# A nanobody against a MarR family regulator

The target is a MarR family transcriptional regulator from Pseudomonadota.

Target sequence: MDAQLRQIGLTTPQYAVLAYLKVAPGASNAVLARQAFVTPQTMQAILVTLEKSGLIKRTPHPEHGRVQQTELTRLGDQALEAASVIVADAEKRLVDAAAPLDPELVANILMRLASAMR

Starting nanobody, numbered sequentially rather than by an antibody scheme: QVQLQESGGGLVQAGGSLRLSCAASGRISDVLFMGWYRQAPGKERELVATIYSGGATGYADSVRGRFTIARDNAKNTVYLQMNSLNPEDTAVYYCNAGIRSSGGSSLEIYWGQGTQVTVSS

Computed backbone of the complex, before any changes:
């Protein structure tokens, strides 16, 4: 999955942020960091990269001027559309390869193995 | 089933311009994006520019304002206009395209063979 996303200029963490912003536009740095289980500093670095790439835009909150709101740009939305096709295909291939096993069980096993291999 | 052919590379002096072309041929269905990457000797391949089917364009920071990507949908061709070239732009330039498969369930990514761009001082 990560190698395929690189072919369109994205990393997996970048995709995850774009995908979350599609369903929760205007999310703050703090919300995004909690969702991704990283520090606000780490999330800020990801967001700076995405902003420089033109995939997101950040604006001050109208009532809390030091809080930034983050939204997808038109470029970000179109990039996410292409990336979502890649991700959906990878997920389908994993489910198909694991049949007849329960897809949720396979996903849990893979997450546990990935964690153990870190 | 789909072939991408780059052209327009060559030798140019610093400050000059080149226009790269990448033509897609074969059975071409739903093209989601086309783009340009480059690889200098000893470096990793890097994204230069991308154009999506909806018309949005994206650029690497190092080329923004100097390079322009455009697409001719009737010819399934993407162009990269490169202005104000400097020696650091020297690389092999690769075209790619993401084309949705018949049935729409997957995205197939094709690459060209690359075209050399050399910028002399």
């Amino acid at each position: 999955m990560d190698a395929q996303l690189r072919q369109i200029g994205l990393t997996t963490p970048q995709y995850a942020v774009l995908a979350y912003l599609k369903v929760a536009p205007g999310a703050s740095n703090a919300v995004l960091a909690r969702q991704a289980f990283v520090t606000p500093q780490t999330m800020q670095a990801i967001l700076v990269t995405l902003e420089k790439s033109g995939l997101i835009k950040r604006t001050p909150h109208p009532e809390h001027g030091r809080v930034q709101q983050t939204e997808l740009t038109r470029l970000g939305d179109q990039a996410l559309e292409a990336a979502s096709v890649i991700v959906a295909d990878a997920e389908k291939r994993l489910v198909d390869a694991a049949a007849p096993l329960d897809p949720e069980l396979v996903a849990n096993i893979l997450m546990r193995l990935a964690s153990a291999m870190r | 089933q789909v072939q991408l052919q780059e052209s327009g590379g060559g030798l140019v002096q610093a400050g000059g311009s080149l226009r790269l072309s990448c033509a897609a041929s074969g059975r071409i269905s739903d093209v989601l994006f086309m783009g340009w990457y480059r690889q200098a000797p000893g470096k990793e391949r890097e994204l230069v520019a991308t154009i999506y089917s909806g018309g949005a364009t994206g650029y690497a920071d190092s080329v923004r304002g100097r390079f322009t990507i455009a697409r001719d949908n009737a010819k399934n061709t993407v162009y990269l206009q490169m202005n104000s070239l400097n020696p650091e732009d020297t690389a092999v330039y690769y075209c790619n395209a993401g084309i949705r498969s018949s049935g729409g369930s997957s995205l197939e990514i094709y690459w060209g063979q690359g075209t050399q761009v050399t910028v002399s001082s």

Every structure and outcome here comes from computation, not from measurement.

## CDR2 and CDR3

Problem 1. The binder's Gly54 (CDR2) hydrogen-bonds through its backbone to target Arg74 and Gln78, and Ile109 (CDR3) rests against target Gln7. Is the Gly54Pro, Ile109Val variant predicted to bind more poorly than the starting design, the initial running best?

Solution. Yes, far more poorly, and it cannot be placed reliably on the target. Proline restricts the backbone and lacks an amide hydrogen, which could disrupt those bonds, but Ile109Val may also contribute.

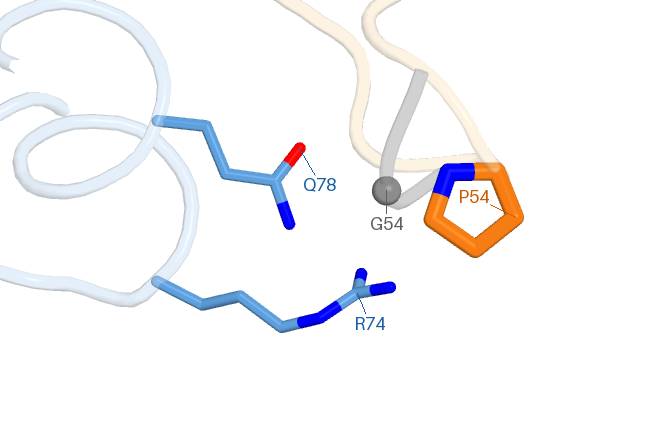
Gly54Pro overlaid on the earlier pose near Arg74 and Gln78, with the old side chain gray, the new one orange and target residues blue. Each close-up shows one of several predicted models, with close polar atoms joined by dashes; the discussion ignores those that don't recur across predictions.

Problem 2. Gly55 in CDR2 only grazes target Arg74 and Gln78. True or false: Gly55Asp is expected to cost some binding.

Solution. True, predicted binding falls, and the pose becomes uncertain. Aspartate might seem a natural partner for arginine, but this loop may need glycine's backbone freedom.

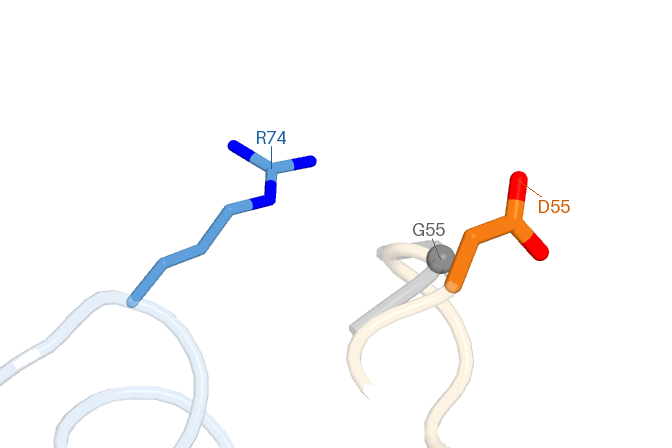
Gly55Asp beside target Arg74.

Problem 3. Gly54 bonds to target Arg74 and Gln78, while CDR3's Leu107 lies against target Val85 and Ile86. What is the predicted binding consequence of Gly54Trp with Leu107Tyr?

Solution. Decline. No dependable pose emerges. Either large ring could crowd the target's helical surface, and this trial cannot separate them.

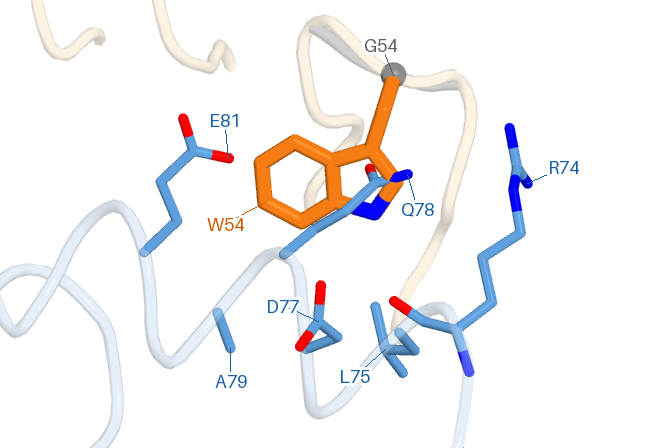
Gly54Trp overlaid on the earlier pose, near target Arg74, Leu75, Gln78 and their neighbors.

Problem 4. Val31 (CDR1) has no lasting target contact. In CDR2, Ala56 touches target Arg74, Leu75 and Gln78, with a backbone hydrogen bond to Gln78, and Thr57 brushes Leu75. What net effect on binding is predicted for Val31Ala, Ala56Ser and Thr57Ile?

Solution. A large net gain, making this the running best. Ser56 keeps the Leu75 contact and backbone bond, and its side chain now hydrogen-bonds to Gln78, though packing against Arg74 and Gln78 recedes. Ala31 stays clear and Ile57 still brushes Leu75. Elsewhere, binder Leu32, Tyr37 and Leu47 gain packing against target Ala82, Ile8 and Gly9, respectively. The serine hydroxyl is a plausible cause, but no change is tested alone.

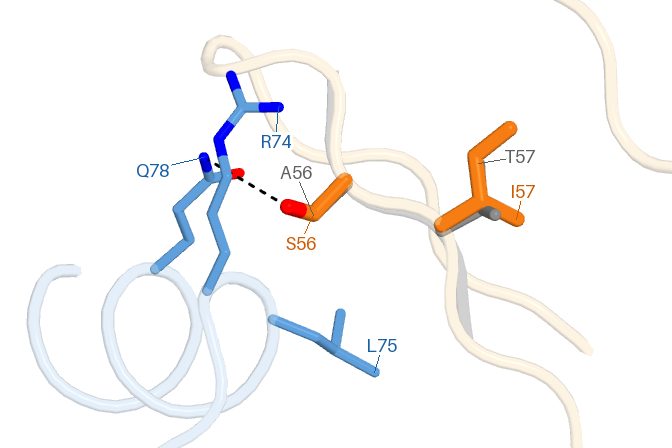
Ala56Ser and Thr57Ile beside target Arg74, Leu75 and Gln78.

Problem 5. Gly54 bonds to target Arg74 and Gln78, Ile57 skims Leu75, and Leu107 covers Val85 and Ile86. Estimate whether Gly54Ser, Ile57Ser and Leu107Ile together improve, impair or maintain binding.

Solution. They are predicted to impair it severely, leaving no trustworthy pose. Position 54 may tolerate no side chain, although isoleucine's different branching or the loss of Ile57 could also be responsible.

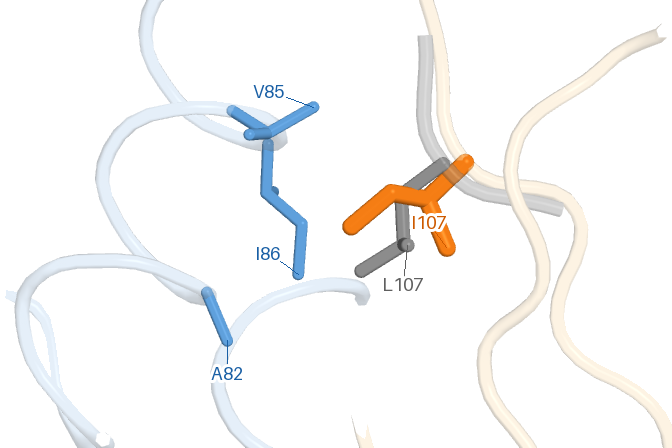
Leu107Ile beside target Ala82, Val85 and Ile86.

## CDR1 and the neighboring loops

Problem 6. Leu32 in CDR1 sits against target Ala82. Is the Leu32Met variant a poorer predicted binder than the running best?

Solution. No, it is predicted to bind better and becomes the running best. Met32 touches target Glu81 and Val85 as well as Ala82. Its longer, flexible side chain probably reaches farther along the helix.

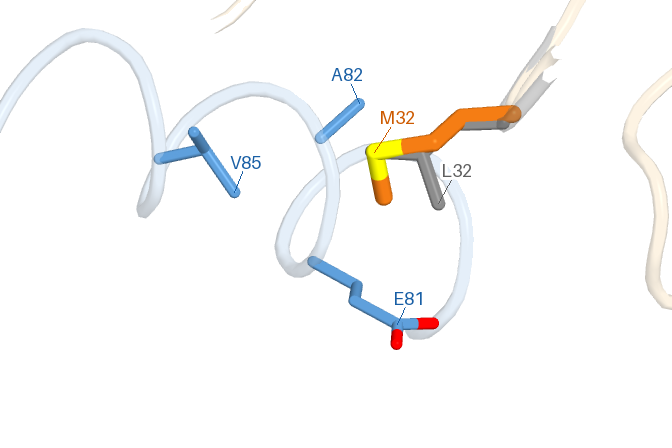
Leu32Met beside target Glu81, Ala82 and Val85.

Problem 7. In CDR2, Gly55 grazes target Arg74 and Gln78, and Gly58 grazes Leu75. CDR3's Ser106 meets target Asp89. True or false: Gly55Ser, Gly58Trp and Ser106Ala would lower predicted binding.

Solution. True, and sharply. Ser55 brushes only Gln78, Ala106 still meets Asp89, and Trp58 lies against target Ser53 and Leu75. Binder Asp61 gains a salt bridge to target Lys52. However, binder Tyr37 loses its Ile8 packing and Gly9 backbone bond, and Arg64 loses its bond to the Lys52 backbone. The binder may have shifted, trading valuable framework contacts for poorer ones.

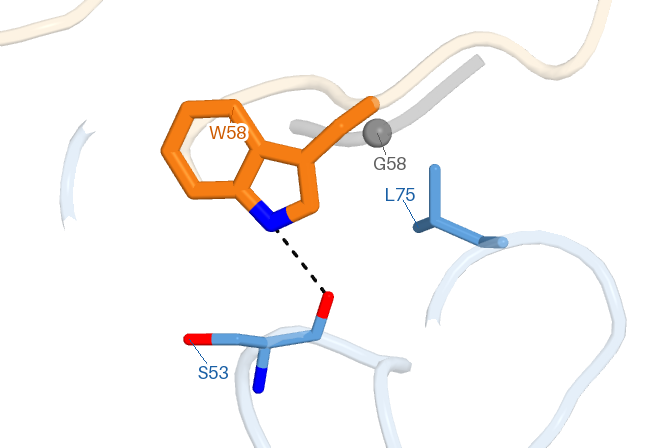
Gly58Trp beside target Ser53 and Leu75.

Problem 8. In CDR3, Gly104 lightly touches target Val85, and Ser105 skims Val85 and Asp89. Give a verdict on the computed effect of Gly104Asn with Ser105Tyr on binding.

Solution. Decline. Asn104 has no persistent contact, and Tyr105 only skims the same residues. These small differences do not explain the result.

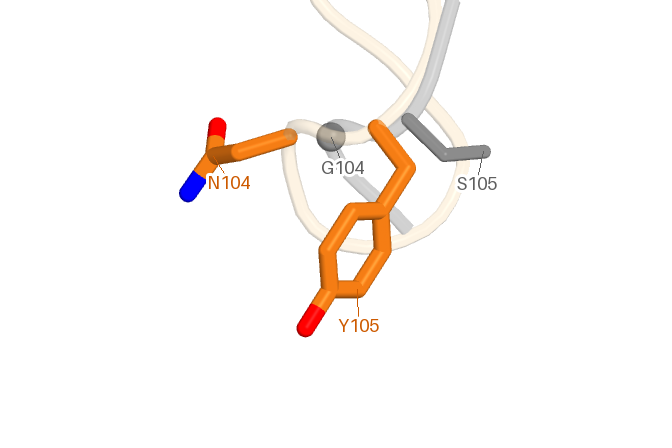
Gly104Asn and Ser105Tyr, with no target residue near enough to draw.

Problem 9. CDR1's Phe33 presses against target Ile8 and Ala82, Gly55 grazes Arg74 and Gln78, and Ser106 meets Asp89. What is the expected net effect of Phe33Trp, Gly55Leu and Ser106Gly?

Solution. A large net loss in predicted binding, with no settled pose. Tryptophan may be too bulky, and replacing Gly55 is already unfavorable in trial 2, but the blame cannot be apportioned.

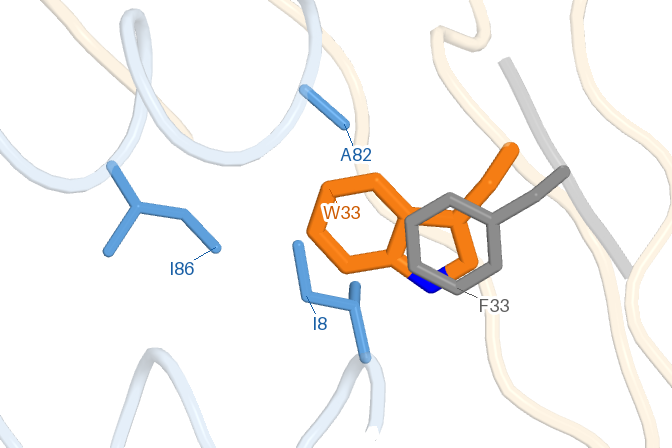
Phe33Trp beside target Ile8, Ala82 and Ile86.

Problem 10. Met34 in CDR1 makes no consistent target contact. Estimate whether Met34Leu improves, impairs or maintains binding.

Solution. It likely maintains predicted binding, and the change is not kept. Leu34 also stays off the target, so this hydrophobic swap probably leaves the interface undisturbed.

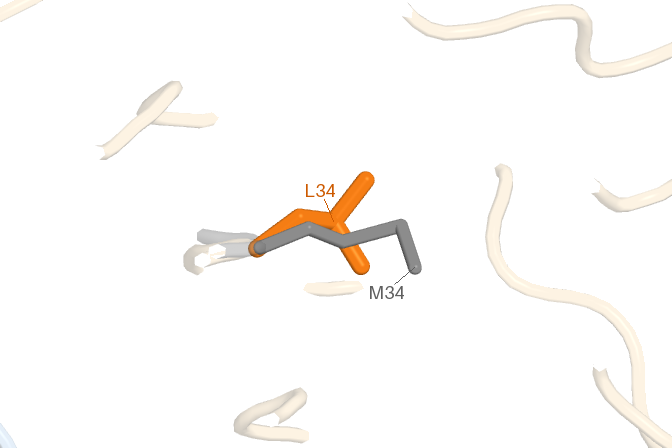
Met34Leu, with no target residue within drawing range.

Problem 11. Phe33 contacts target Ile8 and Ala82. Is the Phe33Tyr variant modelled as a poorer binder than the running best?

Solution. Yes, it is predicted to be poorer. Tyr33 keeps Ile8 but loses Ala82, and binder Tyr37 loses its packing against Ile8. The added hydroxyl may be too bulky or polar for this nonpolar spot.

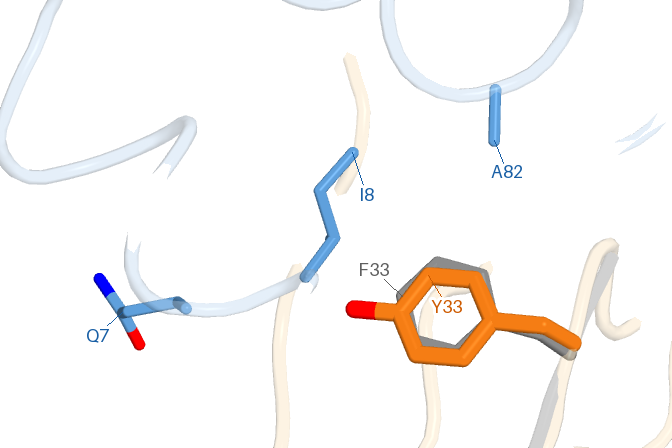
Phe33Tyr beside target Gln7, Ile8 and Ala82.

## Contacts around Leu75, Gln78 and Ala82

Problem 12. Ser56 touches target Leu75 and hydrogen-bonds to Gln78. Leu107 now covers target Ala82, Val85 and Ile86, and Ile109 meets Gln7. True or false: Ser56Tyr, Leu107Val and Ile109Asn are expected to cost binding.

Solution. True, the predicted loss is large and the placement unreliable. Tyrosine may not fit where serine does, while valine and asparagine offer less hydrophobic surface. Any of them could matter.

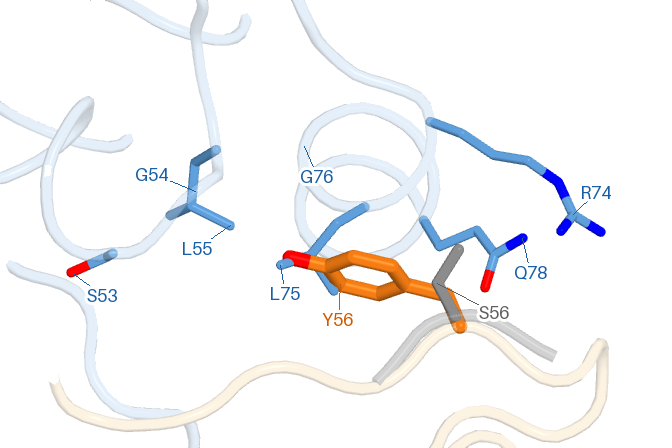
Ser56Tyr overlaid on the earlier pose, near target Ser53, Arg74, Leu75, Gln78 and their neighbors.

Problem 13. CDR2's Tyr52 lies across target Leu75, Gln78 and Ala79. In CDR3, Arg100 brushes target Glu81 and Val85, and Ile109 meets Gln7. What verdict describes predicted binding after Tyr52Phe, Arg100Lys and Ile109Leu?

Solution. Decline. It is steep, and no credible pose remains. Each change is conservative, so hydroxyl, reach or branching may matter, but the cause is unresolved.

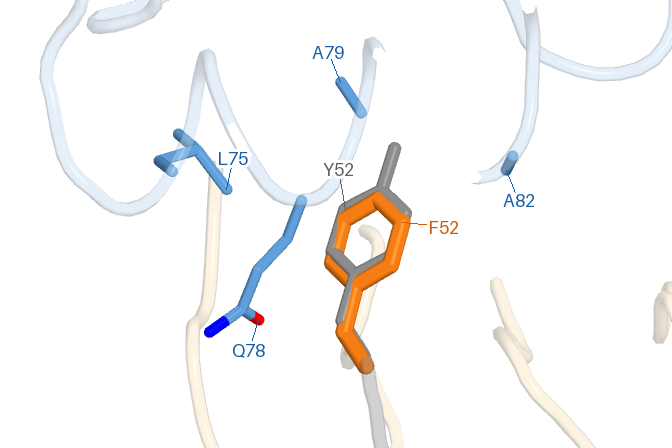
Tyr52Phe overlaid on the earlier pose, beside target Leu75, Gln78, Ala79 and Ala82.

Problem 14. Tyr59 in CDR2 makes glancing contact with target Ser53. What net effect on binding is computed for Tyr59His?

Solution. Essentially none, and the running best stands. His59 touches Ser53 just as lightly, suggesting that this peripheral position accepts either ring.

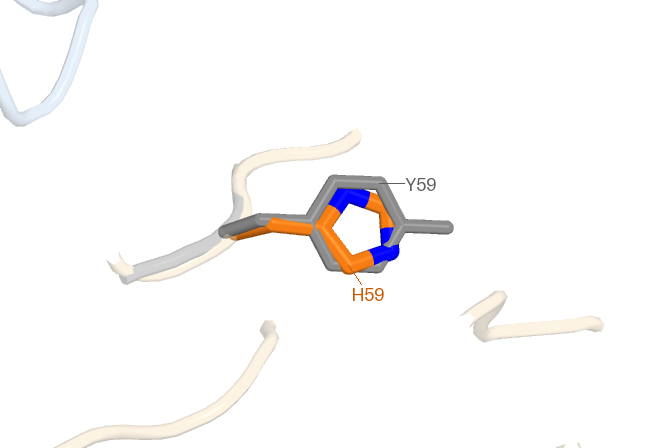
Tyr59His, with no target residue close enough to show.

Problem 15. Phe33 contacts target Ile8 and Ala82, Gly55 grazes Arg74 and Gln78, and Leu107 covers Ala82, Val85 and Ile86. Estimate how Phe33Tyr, Gly55Ser and Leu107Tyr together affect binding.

Solution. They likely impair it greatly, and the predicted pose is uncertain. Phe33Tyr is unfavorable alone, and the other changes, both seen in earlier losses, may deepen the drop.

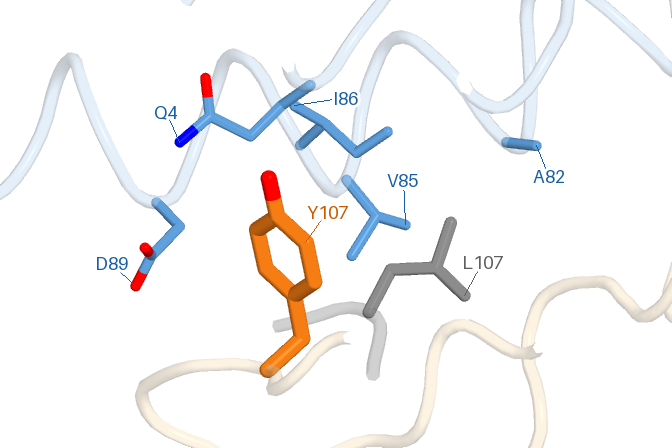
Leu107Tyr near target Gln4, Ala82, Val85, Ile86 and Asp89.

Problem 16. Phe33 contacts target Ile8 and Ala82, while Met34 has no stable contact. Is the Phe33Leu, Met34Leu variant predicted to bind more poorly than the running best?

Solution. No, it is predicted to bind better and is kept. Leu33 retains Ile8 but loses Ala82, Leu34 stays clear, and binder Tyr37 loses packing against target Gln7. Met34Leu alone is neutral, which points to Phe33Leu, though the pair may cooperate. The contacts do not explain the gain; a smaller nonpolar side chain may simply fit more easily. Losing Ala82 is therefore unlikely to be the whole reason Tyr33 fares worse.

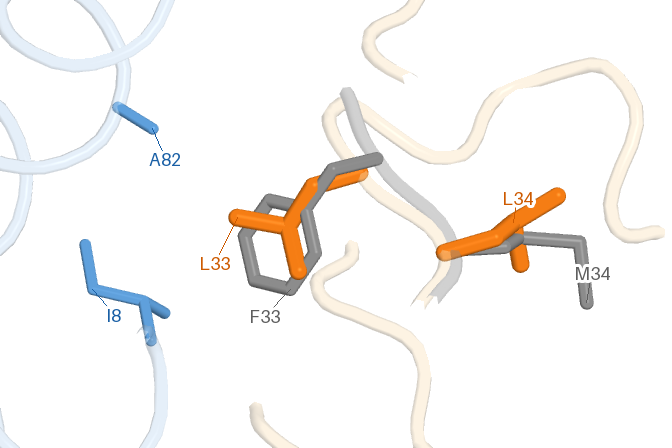
Phe33Leu and Met34Leu, with target Ile8 and Ala82.

## What this target wants

The best design comes from trial 16 and carries Val31Ala, Leu32Met, Phe33Leu, Met34Leu, Ala56Ser and Thr57Ile. Its modelled interface is confident, and its predicted binding is far better than the start's.

Final sequence: QVQLQESGGGLVQAGGSLRLSCAASGRISDAMLLGWYRQAPGKERELVATIYSGGSIGYADSVRGRFTIARDNAKNTVYLQMNSLNPEDTAVYYCNAGIRSSGGSSLEIYWGQGTQVTVSS

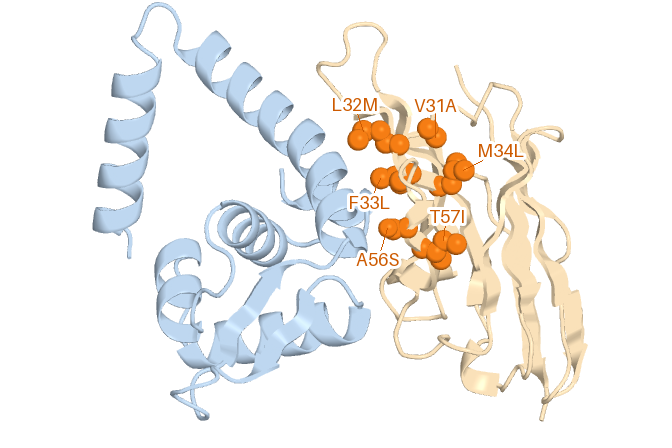
The final complex, with the target pale blue, the binder pale orange and the changed side chains as orange spheres.

Along the target's Arg74 to Ala79 stretch, the predictions favor a compact CDR2: Tyr52 for packing, Gly54 for backbone hydrogen bonds, glycine at 55, and a small polar Ser56 bonding to Gln78. Over target Glu81 to Ile86, they favor the nonpolar Met32 and Leu107, with Ser106 beside Asp89. Against target Ile8, they prefer a modest hydrophobic residue at 33, such as leucine.

The favored designs also keep binder Tyr37, Asn96, Ile109 and Trp111 around target Gln7, Leu47 against Gly9, and Arg64 bonded to the Lys52 backbone. Binder positions 34 and 59 tolerate the swaps tried.

The predictions disfavor Asp55, Tyr33 and new contacts gained at the expense of the framework's hydrogen bonds. Every variant replacing Gly54, Leu107 or Ile109 also fares worse, although those changes always come with others, so their individual costs remain uncertain.